# Reshaping a nanobody against a Luteimonas DUF2188 protein

The target, a DUF2188 domain-containing protein from Luteimonas: MESVHVTLRYNFQAGGWELVDDATSRVHALFHTRTAALASDIVDLLFAPRGGVLCIRGSDGCFESERRYPPALQAVAA

The starting nanobody: QVQLVESGGGLVQPGGSLRLSCAASGSTSSINQMGWYRQAPGEQRESVASMFVDIGTSYADSVKGRFTISRDNAKNTVALQMNSLKPEDTAVYYCHAASYSRGRWTLYWGQGTQVTVSS

The two are predicted to dock like this:
């Protein structure tokens, strides 16, 4: 399974921060603030179980940082 | 074109409970999310709880464990069960919905319902 790649970016038309799937361009959600988006359980749910990368942009649209989410794999038995 | 109708606000003592309800009507098939925001006097409007269609829910840290958002799909209704209310929860609570269609977001707000937590 390929990992999930999502971008959190500001949408000036909406006046808020949207989560967009990088591969499909599907728009998942809109948040009033970037902090609310980053604190949301939906972000964790989007990356389960495949894991992936959340690309975080600033209000100017430029890349700022990313968060990496590991796949939700069970611990390897010894 | 979506209309949101809220109910359930009121006056309650600390430790009490209230249940807010919001019904959506009109062109509801494109709604991506519904939820609740609140605004206390002199403060900015803040997210309280939201449901994201086919994905999950989100809560503000200050209400986790005390508030529960739920959906009745048959009636396009979202409810907020508020337990263990505190004076800090006093605010106008707004139902909120957002739809995404044809590359554009459309935001909908209810008129607000007052919640007052006071002894």
């Amino acid at each position: 399974m390929e990992s999930v790649h999502v971008t959190l970016r500001y949408n000036f038309q909406a006046g808020g921060w949207e989560l967009v799937d990088d591969a499909t361009s599907r728009v998942h959600a809109l948040f009033h603030t970037r902090t609310a988006a980053l604190a949301s359980d939906i972000v964790d749910l989007l990356f389960a179980p495949r894991g992936g990368v959340l690309c975080i942009r600033g209000s100017d649209g430029c890349f700022e940082s990313e968060r990496r989410y590991p796949p939700a794999l069970q611990a390897v038995a010894a | 074109q979506v209309q949101l109708v809220e109910s359930g606000g009121g006056l309650v003592q600390p430790g009490g409970s209230l249940r807010l309800s919001c019904a959506a009507s009109g062109s509801t098939s494109s709604i991506n999310q519904m939820g609740w925001y609140r605004q206390a006097p002199g403060e900015q409007r803040e997210s309280v709880a939201s449901m994201f269609v086919d994905i999950g829910t989100s809560y503000a840290d200050s209400v986790k464990g005390r508030f529960t958002i739920s959906r009745d799909n048959a009636k396009n209704t979202v409810a907020l069960q508020m337990n263990s209310l505190k004076p800090e929860d006093t605010a106008v609570y707004y139902c909120h919905a957002a739809s995404y269609s044809r590359g554009r977001w459309t935001l909908y707000w209810g008129q607000g319902t007052q919640v007052t937590v006071s002894s």

The site spans target strands around Leu30, helices bearing Ile42 and Leu46, and nearby loops. Numbering is sequential along each chain, not an antibody scheme. Every structure and binding effect here is a model's prediction, not an experimental finding. Each step changes the template, meaning the best nanobody so far.

## Serine 58 to methionine, tryptophan 105 to isoleucine

In CDR2, Ser58 hydrogen-bonds to target Ser40. In CDR3, Trp105 lies against target Ala14, Val27, Ala29 and Leu30 and bonds to Gln13 and Glu18. Where does this variant stand against the template?

Far behind in predicted binding, with no reliable placement. Losing the broad ring may matter, but neither change is isolated.

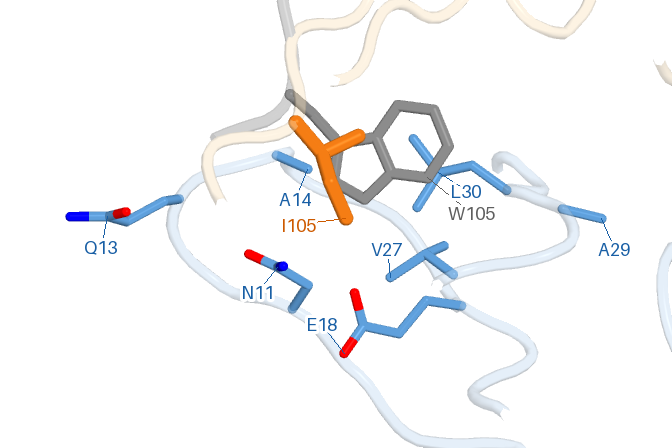
Tryptophan 105 to isoleucine near target Ala14, Glu18, Val27 and Leu30, with the old side chain gray, the new orange and target residues blue. The close-ups each come from a single predicted structure, whose polar contacts are dashed; some don't hold up in repeat predictions, and the text doesn't count them.

## Glutamine 33 to isoleucine

Gln33, in CDR1, rests on target Leu30 and hydrogen-bonds to its backbone. Does isoleucine weaken or strengthen binding?

It sharply weakens predicted binding. No dependable complex emerges, probably because a hydrocarbon side chain cannot supply that bond.

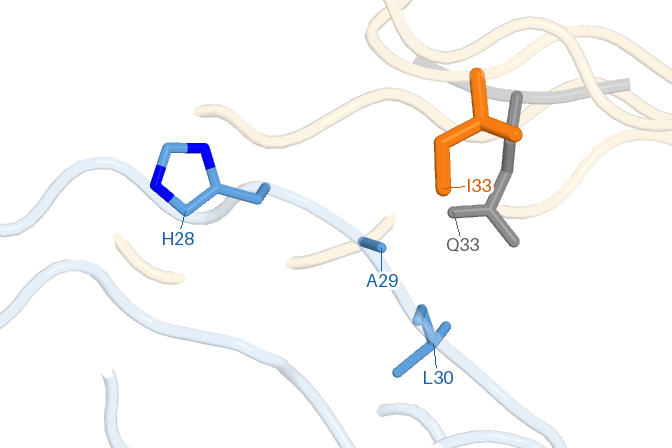
Glutamine 33 to isoleucine beside target His28, Ala29 and Leu30.

## Isoleucine 55 to glutamine, glycine 56 to glutamine

In CDR2, Ile55 nestles against target His28, Ile42 and Leu46, while Gly56 grazes Leu45. Would you say this pair outperforms the template?

No, it is predicted to do far worse, and its position is uncertain. A polar amide may suit this greasy patch poorly, or the loop may need glycine's flexibility.

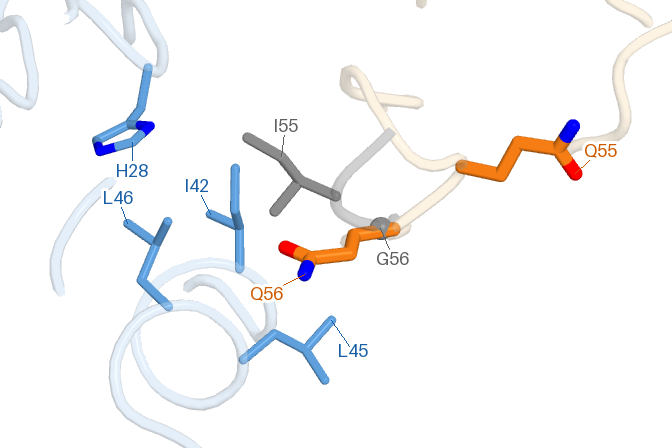
Isoleucine 55 and glycine 56 to glutamine, overlaid on the template's pose, near target His28, Ile42, Leu45 and Leu46.

## Methionine 34 to isoleucine, leucine 107 to glutamine

Met34, in CDR1, has no lasting target contact; Leu107, in CDR3, brushes target Ala14 and Leu30. Where does this variant land?

Ahead in predicted binding, and it becomes the template. Gln107 bonds to the backbone of target Ala14 and rests on Leu30, while binder Ile55 and Ser58 extend their helix contacts. The new bond plausibly helps, though Ile34, still without contact, may contribute indirectly.

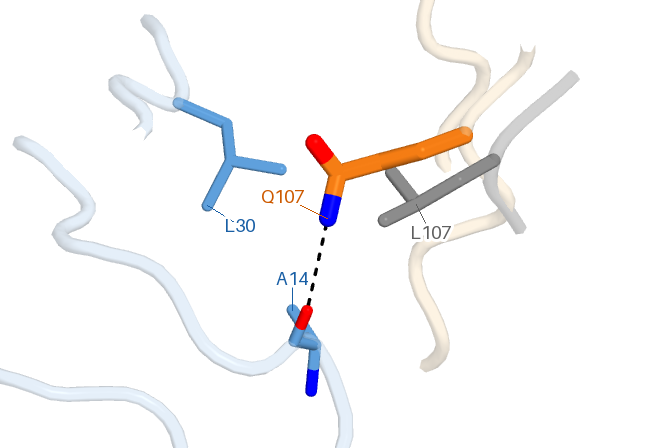
Leucine 107 to glutamine beside target Ala14 and Leu30.

## Glutamine 33 to leucine

Gln33 still bonds to the backbone of target Leu30. Does leucine loosen or tighten the interaction?

It loosens the modelled interaction greatly. Leu33 touches target Leu30 without bonding, and binder Tyr37 loses target His32. Packing alone seems insufficient here.

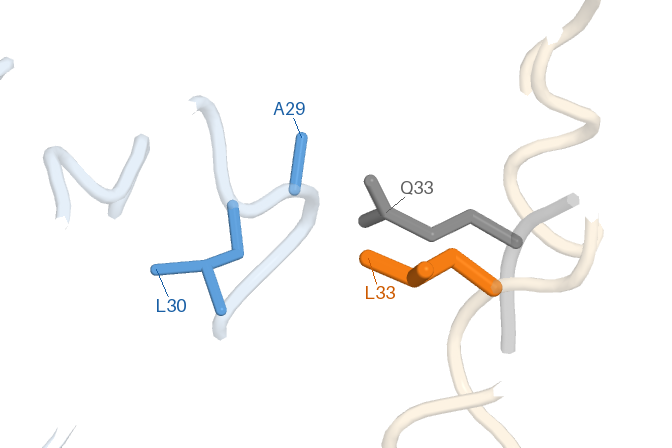
Glutamine 33 to leucine beside target Ala29 and Leu30.

## Tyrosine 100 to valine, tryptophan 105 to phenylalanine

Tyr100, in CDR3, leans on target Val27; Trp105 spreads from target Gln13 to Leu30. Is it fair to say smaller side chains do better?

No, predicted binding falls. Val100 leaves the target, and Phe105 keeps only target Val27 and Leu30, without hydrogen bonds. Either loss could be responsible.

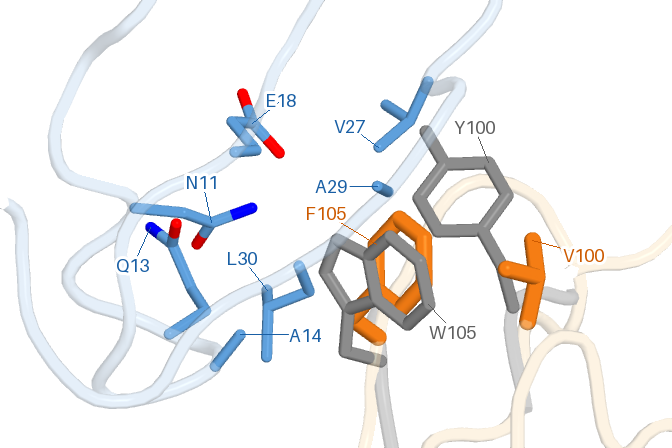
Tryptophan 105 to phenylalanine and tyrosine 100 to valine near target Ala14, Glu18, Val27 and Leu30.

## Tyrosine 100 to asparagine

Tyr100's partner is target Val27. With only this position changed, where does the variant rank?

Behind the template in predicted binding. Asn100 seems too short to reach, and binder Tyr59 and Asp61 lose backbone pairings with target Asp41 and Ala39.

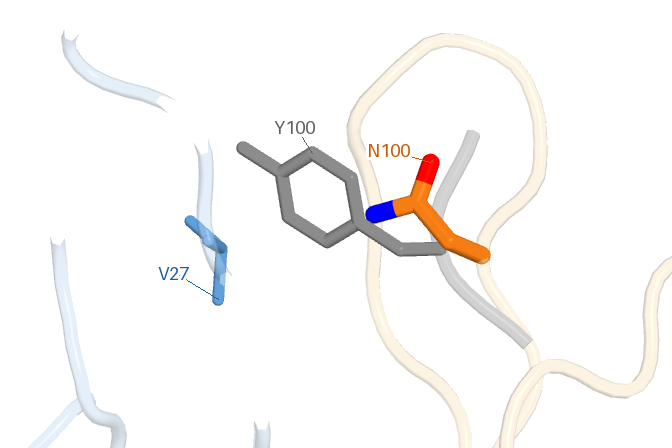
Tyrosine 100 to asparagine near target Val27.

## Isoleucine 55 to histidine, glutamine 107 to isoleucine

Ile55 covers target His28, Ile42, Leu45 and Leu46; Gln107 bonds to target Ala14. Does binding weaken or strengthen?

It is predicted to weaken. His55 disengages, Ile107 only skims target Leu30, and binder Asp54 loses its salt bridge to target Arg26. Both changes remove plausible anchors.

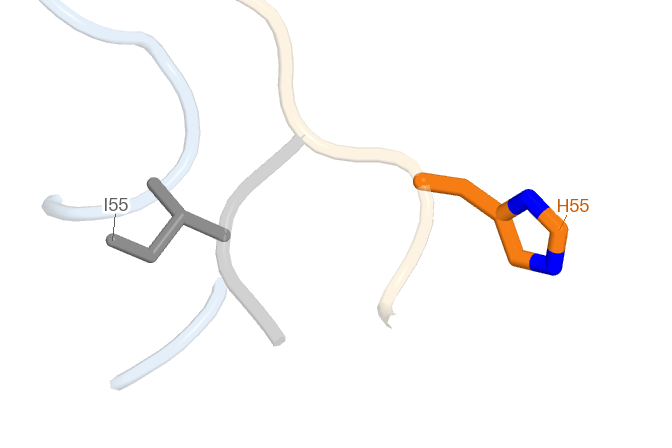
Isoleucine 55 to histidine, with the old binder overlaid on the new pose.

## Threonine 57 to serine, tyrosine 100 to glutamine

Thr57, in CDR2, lightly touches target Asp41 and Leu45; Tyr100 meets target Val27. Does this pair beat the template?

No, predicted binding is on par, so the template stays. Ser57 grazes target Leu45 and Gln100 grazes Val27. Glutamine's extra length over asparagine and valine may help, though Ser57 could be compensating.

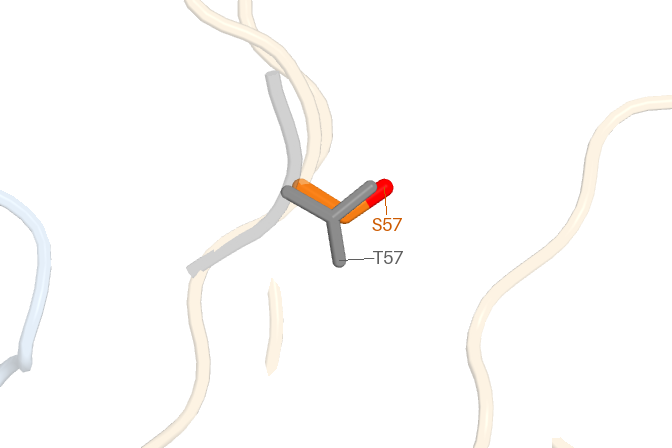
Threonine 57 to serine, with no target residue close enough to draw.

## Glutamine 33 to isoleucine, alanine 98 to tyrosine

Gln33 bonds to target Leu30, which Ala98 in CDR3 only brushes. Where does this combination stand?

Far behind in the prediction, with no convincing pose. Ile33 was already costly alone, so we learn only that tyrosine does not rescue it.

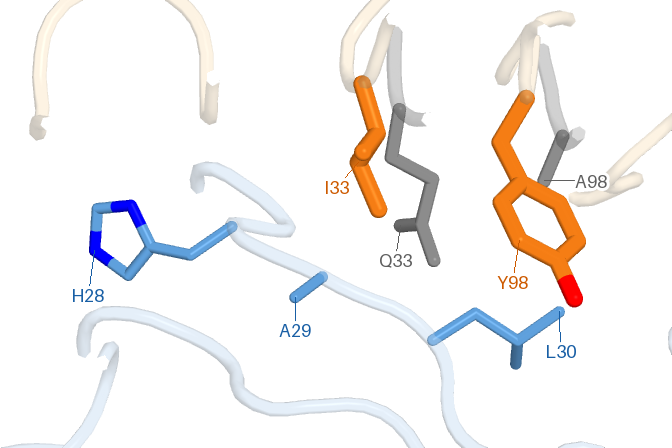
Glutamine 33 to isoleucine and alanine 98 to tyrosine near target His28, Ala29 and Leu30.

## Serine 58 to proline, tyrosine 59 to methionine

Ser58 bonds to target Ser40 and touches Asp41 and Ile42; Tyr59 pairs its backbone with that of target Asp41. Is the grip weaker or stronger?

Weaker, the model says. Pro58 adds packing against target Leu45 but cannot donate a hydrogen bond, and Met59 keeps only part of the bonding to Asp41. The polar network here probably suffers.

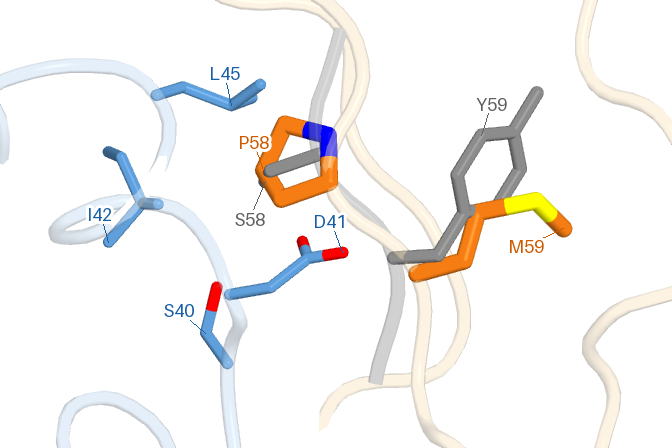
Serine 58 to proline and tyrosine 59 to methionine near target Ser40, Asp41, Ile42 and Leu45.

## Valine 53 to aspartate

Val53, in CDR2, has no persistent target contact. Would you say aspartate outperforms it?

Yes, predicted binding improves, and this becomes the template. Asp53 makes no lasting contact either, but binder Asp54 now bonds to target His28, and binder Ser58 to target Asp41. The loop may settle differently; direct contacts do not explain the gain.

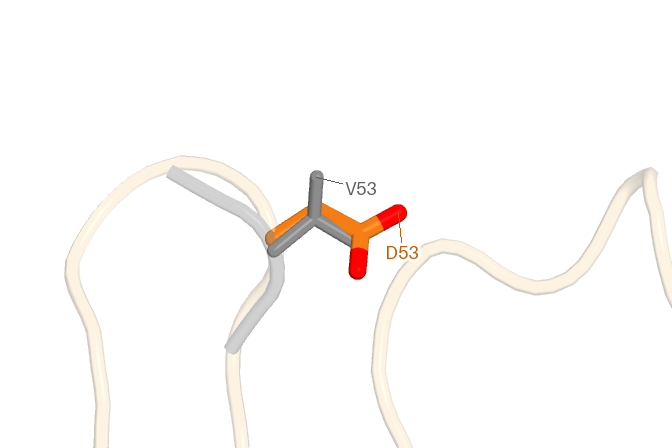
Valine 53 to aspartate, with no target residue in the close-up.

## Glutamine 33 to leucine, threonine 57 to serine

Gln33 holds the backbone of target Leu30, while Thr57 skims target Asp41 and Leu45. How does this variant compare?

It trails far behind in predicted binding and finds no trustworthy placement. That fits the earlier losses at position 33, leaving serine's share unknown.

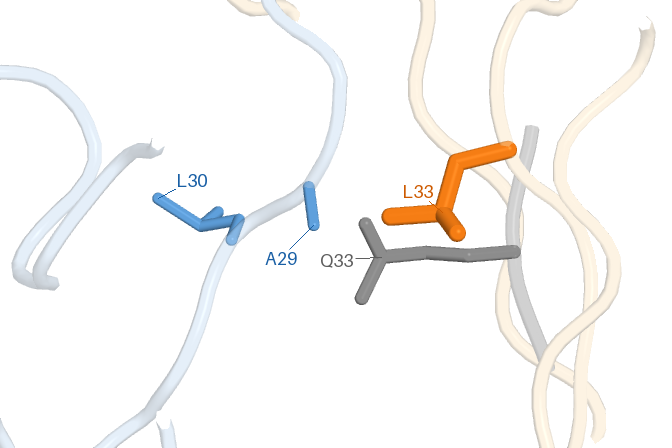
Glutamine 33 to leucine next to target Ala29 and Leu30.

## Isoleucine 55 to arginine, glutamine 107 to asparagine

Ile55 sits in the target's hydrophobic patch around Ile42; Gln107 engages target Ala14 and Leu30. Does binding weaken or strengthen?

It weakens greatly in the model. The binder shifts, Arg55 just reaches target Leu45, and Asn107 keeps the Ala14 bond but loses Leu30. A charge probably fits that patch badly, though the changes are not separated.

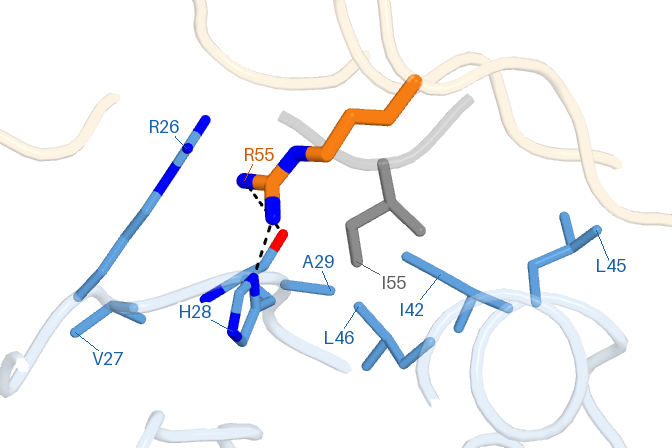
Isoleucine 55 to arginine near target Arg26, His28, Ile42, Leu45 and Leu46.

## Threonine 106 to serine

Thr106, in CDR3, makes no regular target contact. Does serine outperform it?

No, predicted binding is on par, and the template stays. Ser106 also keeps clear of the target, so the missing methyl group seems unimportant.

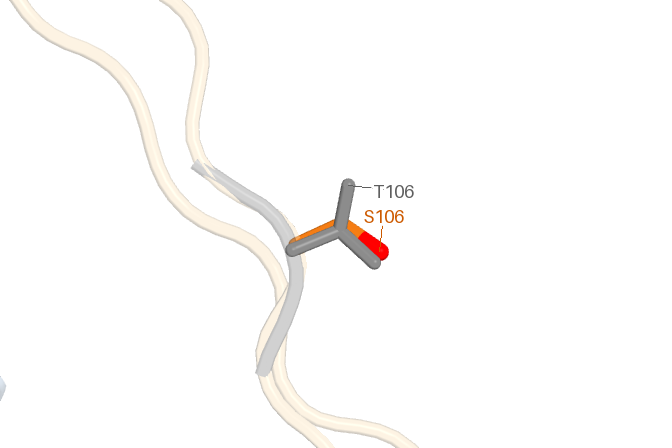
Threonine 106 to serine, with no target residue near enough to show.

## Serine 99 to isoleucine

Ser99, also in CDR3, has no sustained target contact. Where does isoleucine leave us?

Level in predicted binding, so the change is not kept. Ile99 finds no target partner, which probably leaves its extra bulk little to do.

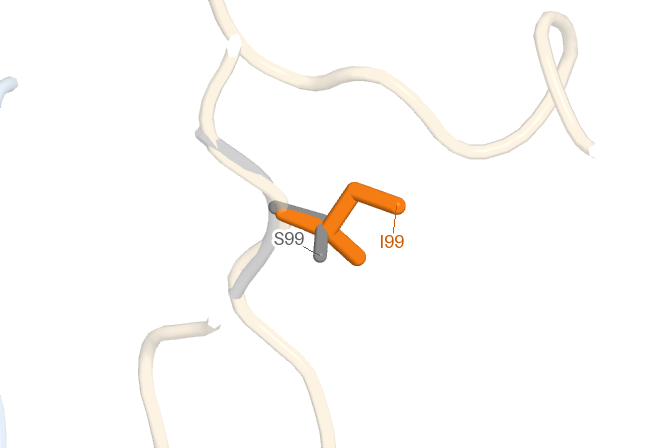
Serine 99 to isoleucine, with no target residue drawn.

## What this target wants

The best design carries methionine 34 to isoleucine, valine 53 to aspartate and leucine 107 to glutamine: QVQLVESGGGLVQPGGSLRLSCAASGSTSSINQIGWYRQAPGEQRESVASMFDDIGTSYADSVKGRFTISRDNAKNTVALQMNSLKPEDTAVYYCHAASYSRGRWTQYWGQGTQVTVSS

Its predicted binding is far better than the starting nanobody's, with moderate confidence in the interface.

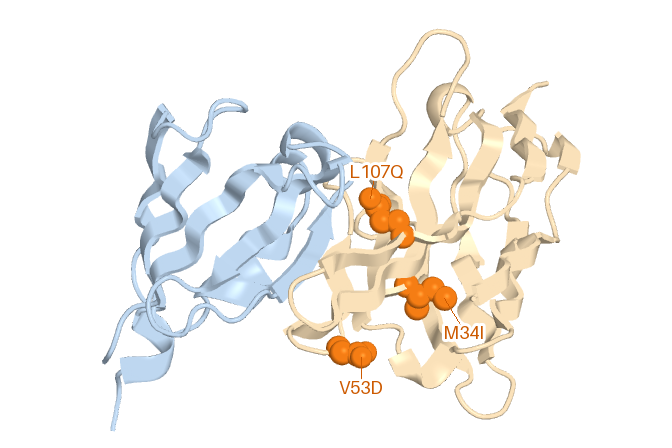
The final complex, target pale blue and binder pale orange, with side chains that differ from the start as orange spheres.

The predictions favor a binder that pairs hydrophobic packing with hydrogen bonds to the target's backbone. The clearest case is binder Gln33, bonded to target Leu30: every variant with leucine or isoleucine there falls far behind. Binder position 100 seems to need enough length to reach target Val27.

From paired changes, and so less certainly, they favor glutamine at 107 for target Ala14, a broad tryptophan at 105, hydrophobic isoleucine at 55 for the patch around target Ile42, and Ser58 and Tyr59 bonding near target Asp41. Binder Tyr37, Phe52 and Asp54 also carry the modelled interface but are untested. Asp53 appears to help indirectly, while the changes at 99 and 106 make little difference.

On these predictions, avoid hydrocarbon side chains at 33, polar or charged ones at 55, proline at 58 and short ones at 100, and avoid shrinking the ring at 105.